# Shaping a nanobody against a bacterial VapC toxin

The starting design was a nanobody of 116 residues, placed with all three CDR loops against a bacterial VapC family toxin from a type II toxin-antitoxin system. Every structure and binding effect described here was computed rather than measured.

Target sequence: MSNELLVDTNILVYAIDEDSQFYATSRSVLQKKDKTLFTTSKNITEFLTVMTRSSGYGLSTETALNLLQKLIQQLEIIYPTPDSLATFLELVASYQPSGLKLHDFEIISIALANGICDIATFNQKDFQTITEITLFEL

Starting design: QVQLVESGGGLVQPGGRLRLSCAASGFTGDIIYMQWYRQSPGTERELVAAIYRLNGRTDYGDSVKGRFTISRDNAKTTVYLEMNSLKPEDTATYYCSAGVIYEEYWGRGTQVTVSS

Predicted starting complex, target first:
């Protein structure tokens, strides 16, 4: 078991929503002291999209940025690289995802290129067949 | 599986009142917003009212502000639109919308007709 954990967007979203049924679990993930926590720049964009769009939380950009700033104090941010693109294309060829599921594979490729294979997400059904990763128990 | 079921539409005279309801079922995640849109003949669809999970914040379209009120039940699975001081220009099909992270759903709509 690696001490490095990638935190998916839905964990970040539920961690700021005290009324969510997933709030307590998401806060617990972010408070793990035995893990180094990561998220990707793509997850940051997704978080801000969910926070600000009218078909989401409908917050102002300034409010969304303030919430993000508090969350990222606990996280290390990782980025796409040429290596992650190569990994992404290999995963796409192997699993043949379509449409919006490709975004999940991009996130996974960035994690794998950084040596991170342990993923915290509520989207376990879409990820459970991917043998290159381990799903963190929520 | 996911359903949004609107009710409460109908024919009403100018100055009248209606209450629309939209019941959500079949969602596996938390509903993060519930909204009412309308589309009247010859116009574009417009936001009427929105209620958000975070802090129960609400928004209204300019043309209905002060006349309409959005609210929801404690379970946050039913949204209401209280429509007061109705005008002929409020005649439209009213649509309920609700979503979770990344997925948006729509009801089939309910007709509101305001005429003398």
């Amino acid at each position: 078991m690696s001490n490095e954990l990638l935190v998916d967007t839905n964990i970040l979203v539920y961690a700021i929503d005290e009324d969510s049924q997933f709030y307590a679990t998401s806060r617990s993930v972010l408070q793990k002291k035995d893990k180094t926590l990561f998220t990707t720049s793509k997850n940051i964009t997704e978080f801000l999209t969910v926070m600000t769009r009218s078909s989401g939380y409908g917050l102002s950009t300034e409010t969304a940025l303030n919430l993000l700033q508090k969350l990222i104090q606990q996280l290390e941010i990782i980025y796409p690289t040429p290596d992650s693109l190569a990994t992404f294309l290999e995963l796409v060829a192997s699993y043949q995802p379509s449409g919006l599921k490709l975004h999940d594979f991009e996130i996974i490729s960035i994690a794998l290129a950084n040596g991170i294979c342990d993923i915290a997400t509520f989207n376990q059904k879409d990820f459970q067949t991917i043998t290159e990763i381990t799903l963190f128990e929520l | 599986q996911v359903q949004l079921v609107e009710s409460g539409g109908g024919l009403v005279q100018p100055g009248g009142r209606l209450r629309l309801s939209c019941a959500a079922s079949g969602f596996t995640g938390d509903i993060i917003y519930m909204q009412w849109y309308r589309q009247s003949p010859g116009t574009e669809r417009e936001l009427v009212a929105a209620i958000y999970r975070l802090n129960g914040r609400t928004d209204y379209g300019d043309s209905v502000k002060g006349r309409f009120t959005i609210s929801r039940d404690n379970a946050k699975t039913t949204v209401y639109l209280e429509m007061n001081s109705l005008k002929p220009e409020d005649t439209a099909t009213y649509y309920c919308s609700a979503g979770v992270i990344y997925e948006e759903y729509w009801g089939r709509g309910t007709q509101v007709t305001v005429s003398s």

Numbering runs sequentially along each chain and follows no antibody scheme. CDR1 and CDR2 lay across two target loops, D17 to Q21 and S54 to L59. In CDR3, I101 rested on the target's helical residues N10, V13 and Y14, and Y102 on its E46 and V50. Each new design was built on and compared with the best so far, called the reference.

## R to S at position 53

Changing R to S at position 53 left predicted binding about the same. This CDR2 arginine had formed a salt bridge with target D17 and touched D19. Serine hydrogen-bonded to D17 instead, while binder N55 gained a backbone hydrogen bond to D19. The gains may have offset the losses, and the reference stayed.

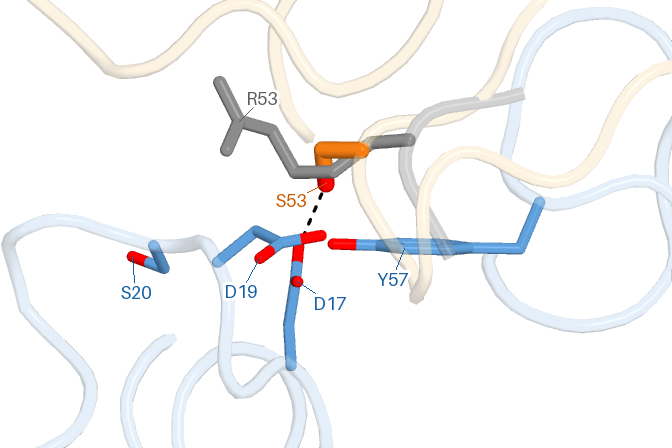
R to S at position 53 near target D17, D19 and S20, with the old side chain gray, the new one orange and target residues blue. Only one of the repeated predictions is pictured each time, with dashes for its possible hydrogen bonds; the text goes by what most predictions agree on, which may be fewer bonds.

## I to G at position 32 and Y to H at position 102

With I to G at position 32 and Y to H at position 102, the design was predicted to perform far worse than the reference. I32 had covered target G56 and Y57, and Y102 had met E46 and V50. The variant could not be placed reliably on the target. Lost nonpolar surface was a plausible cause, but neither change could be singled out.

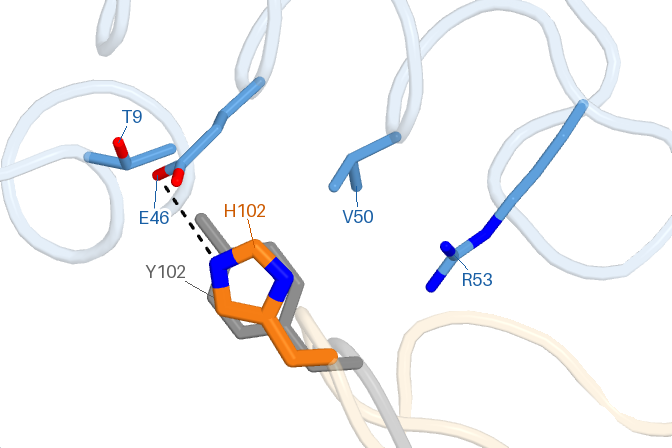
Y to H at position 102, with target T9, E46, V50 and R53.

## D to E at position 30 and Y to R at position 52

Predicted recognition of the target was better with D to E at position 30 and Y to R at position 52. The longer E30 in CDR1 kept hydrogen bonds to target S20 and the Q21 backbone, and extended its packing to Y14. In CDR2, R52 retained tyrosine's bond to the target's S54 backbone and added one to G56, as suits a side chain rich in hydrogen-bond donors. Either change could have driven the gain, and both entered the reference.

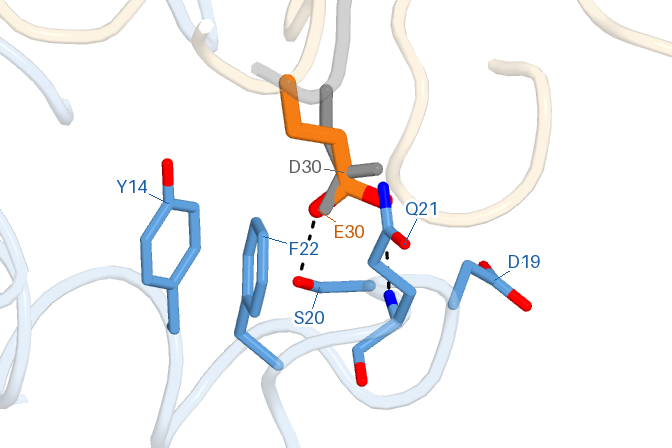
D to E at position 30, with target Y14, S20, Q21 and F22.

## R to T at position 57

Changing R to T at position 57 was predicted to weaken binding. The binder's CDR2 arginine had hydrogen-bonded to the backbone of target Y57 and G58. Threonine, probably too short to reach, made no lasting contact, and arginine was kept.

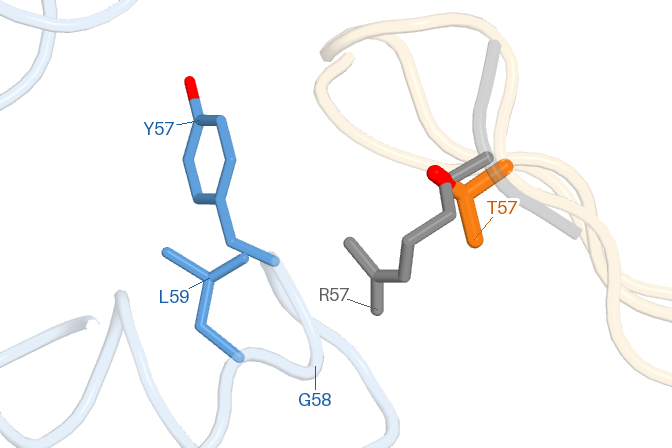
R to T at position 57, with target Y57, G58 and L59.

## E to G at position 30

For E to G at position 30, the prediction was a large loss of binding. Glutamate had lain against target Y14, S20 and F22 while supplying hydrogen bonds. With glycine, no dependable binding arrangement emerged, suggesting that this side chain anchored CDR1, although added loop flexibility could also have contributed.

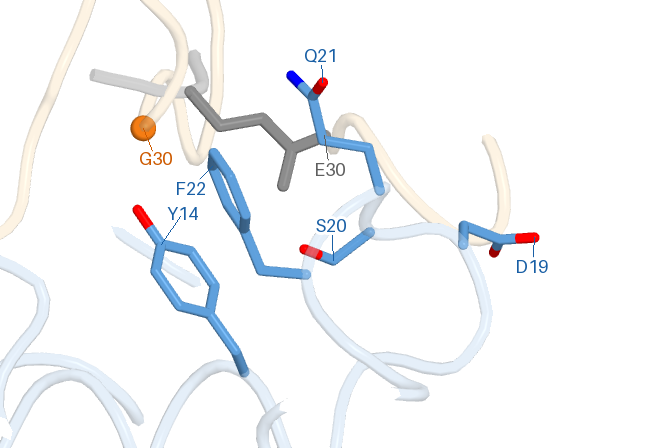
E to G at position 30, laid onto the earlier design's pose, with target Y14, S20, Q21 and F22.

## R to K at position 57

The design with R to K at position 57 fell far below the reference in predicted binding. Lysine kept the positive charge but, like threonine, failed to hold the backbone of target Y57 and G58. Arginine's flat guanidinium group therefore seemed to matter beyond its charge. The contacts did not explain why this loss was so large.

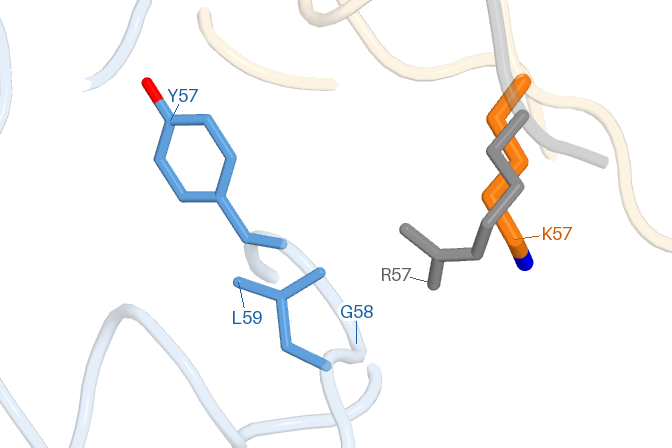
R to K at position 57, with target Y57, G58 and L59.

## Y to Q at position 102

With Y to Q at position 102, modelled recognition was poorer. In this reference, the CDR3 tyrosine packed against target N10 and hydrogen-bonded to it. Glutamine bonded to E46 instead, which apparently did not make up for those interactions.

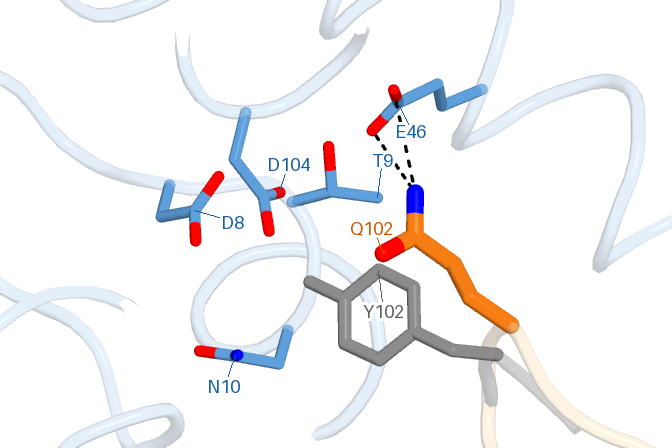
Y to Q at position 102, with target T9, N10 and E46.

## Q to Y at position 35

The calculations indicated that Q to Y at position 35 would weaken binding. This CDR1 glutamine had hydrogen-bonded to target S55 and the S54 backbone. Tyrosine found no stable partner, and binder R57 lost its backbone contacts too. The bulky ring may have shifted the nanobody along the target loop, so glutamine stayed.

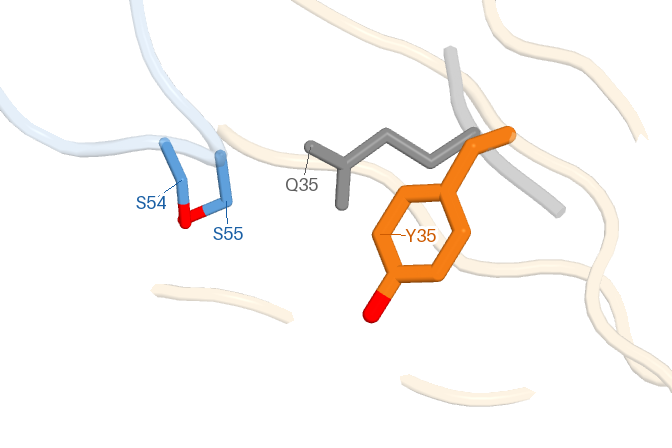
Q to Y at position 35, with target S54 and S55.

## R to S at position 53, alongside E30 and R52

On the current reference, R to S at position 53 brought a large predicted gain. Here the binder's arginine lay against target D17, D19 and S20 without its original salt bridge. Serine hydrogen-bonded to D17, the backbone of binder L54 bonded to D19, and binder I101 reached target V50.

The same change had been neutral in the starting design. With no salt bridge left to sacrifice, a small side chain may simply have let CDR2 settle closer. S53 joined the reference.

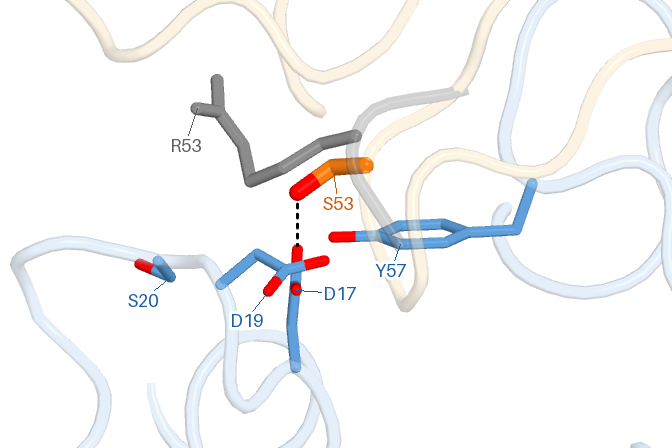
R to S at position 53, with target D17, D19, S20 and Y57.

## Y to A at position 33

The design with Y to A at position 33 was predicted to outperform the reference. The CDR1 tyrosine had covered target S55 and G56, whereas alanine touched only S55. Binder I32 took over the contact with G56, and binder Q35 and framework Y37 gained hydrogen bonds to target S54. Removing the ring seemed to make room for these neighbours, and A33 was carried forward.

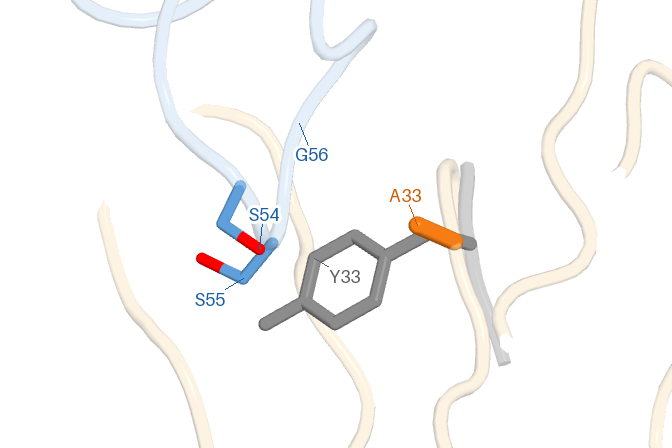
Y to A at position 33, with target S54, S55 and G56.

## R to Q at position 52 and I to L at position 101

Computed recognition was far poorer with R to Q at position 52 and I to L at position 101. Q52 still touched target Y57 but lost arginine's hydrogen bonds to the S54 and G56 backbone. L101 kept target N10 and V13 while exchanging Y14 for V50. Either disturbance could have been responsible, and the pair was dropped.

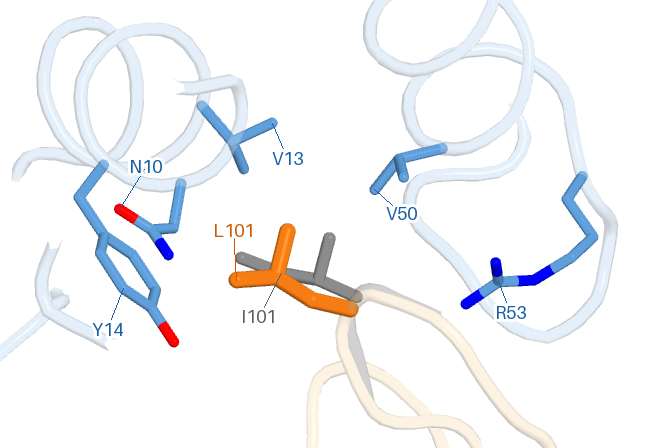
I to L at position 101, with target N10, V13, Y14 and V50.

## R to L at position 57 and Y to F at position 102

Together, R to L at position 57 and Y to F at position 102 were predicted to weaken binding. Leucine could not replace the binder arginine's hydrogen bond to the backbone of target Y57. F102 kept tyrosine's contact with target T9 and added E46 and V50. The earlier changes at position 57 made leucine the likelier cause, but phenylalanine was never tested alone.

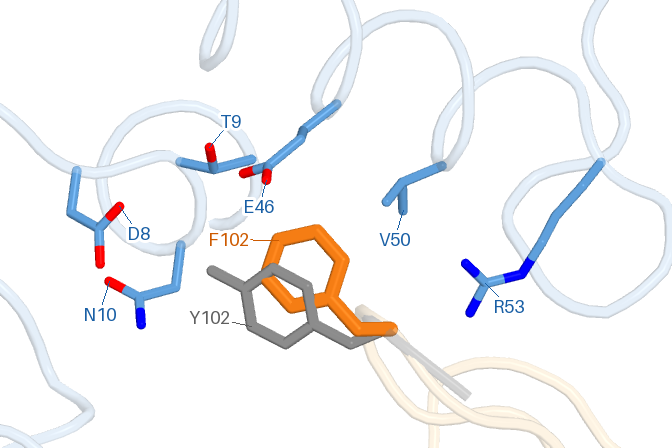
Y to F at position 102, with target T9, E46 and V50.

## R to K at position 52

For R to K at position 52, the predicted result was much weaker binding. Lysine preserved the hydrogen bonds to the backbone of target S54 and G56, and its packing shifted from G58 to G56, which hardly explained so large a drop. Nearby, however, binder Q35 lost its bonds to target S54, and A33 left S55. Arginine may have held this loop in a position that suited its neighbours.

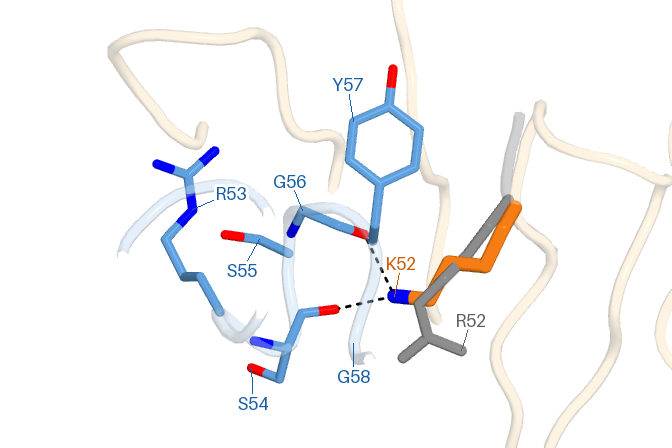
R to K at position 52, with target S54, G56, Y57 and G58.

## G to Q at position 99 and Y to H at position 102

The design with G to Q at position 99 and Y to H at position 102 trailed the reference in predicted binding. Glycine in CDR3 had only grazed target R53 and S55, while glutamine packed against S55 and hydrogen-bonded to it. Histidine traded target T9 for E46. CDR1 contacts also rearranged, perhaps through crowding near S55, but the effects of the two changes could not be separated.

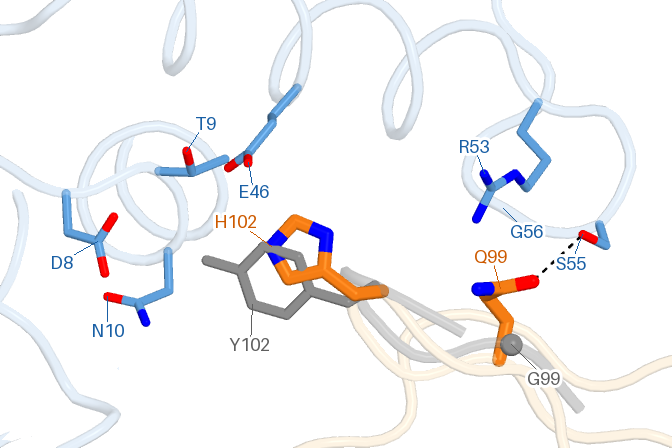
G to Q at position 99 and Y to H at position 102, with target T9, E46, R53 and S55.

## I to V at position 101

With I to V at position 101, predicted recognition was essentially intact. Valine, also beta-branched, kept the packing against target N10, V13 and Y14 and the main-chain hydrogen bond to target R53. Isoleucine's extra carbon appeared dispensable, but with no gain the reference stood.

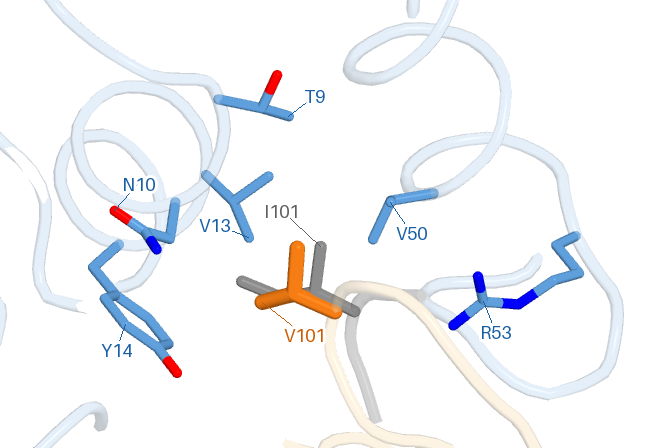
I to V at position 101, with target N10, V13, Y14 and R53.

## I to A at position 101

Changing I to A at position 101 was predicted to weaken binding greatly. Alanine merely brushed target N10, Y14 and V50, and the backbone bonds from binder positions 100 and 101 to target R53 disappeared. A methyl group was probably too small to seat CDR3 as isoleucine and valine had.

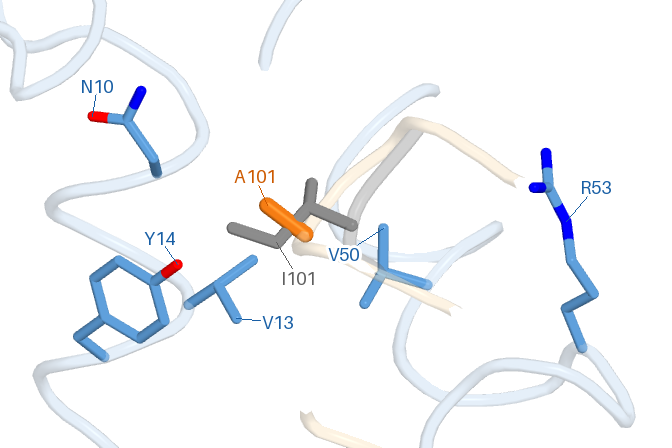
I to A at position 101, with target N10, V13, Y14 and V50.

## What this target wants from a binder

The best design carried D to E at position 30, Y to A at position 33, Y to R at position 52 and R to S at position 53. Its interface was modelled with confidence, and its predicted binding was far better than at the start.

Final design: QVQLVESGGGLVQPGGRLRLSCAASGFTGEIIAMQWYRQSPGTERELVAAIRSLNGRTDYGDSVKGRFTISRDNAKTTVYLEMNSLKPEDTATYYCSAGVIYEEYWGRGTQVTVSS

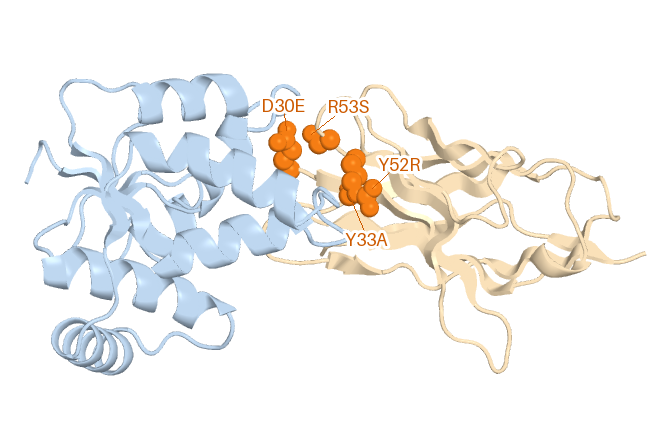
The whole final complex, with the target pale blue, the binder pale orange and side chains that differ from the start as orange spheres.

The predictions favored a close polar fit along the target's S54 to G58 loop, with arginine at binder positions 52 and 57 bonding to its backbone and glutamine at position 35 meeting its serines. On either side, they favored E30 against target Y14, S20 and F22, and isoleucine or valine at position 101 against target N10, V13 and Y14. Tyrosine remained the best-supported choice at position 102. Small residues helped at positions 33 and 53, the latter only once E30 and R52 were present.

The changes to avoid, by the same predictions, were lysine in place of either arginine, threonine at position 57, tyrosine at position 35, glutamine at position 102, and cutting position 30 back to glycine or position 101 to alanine.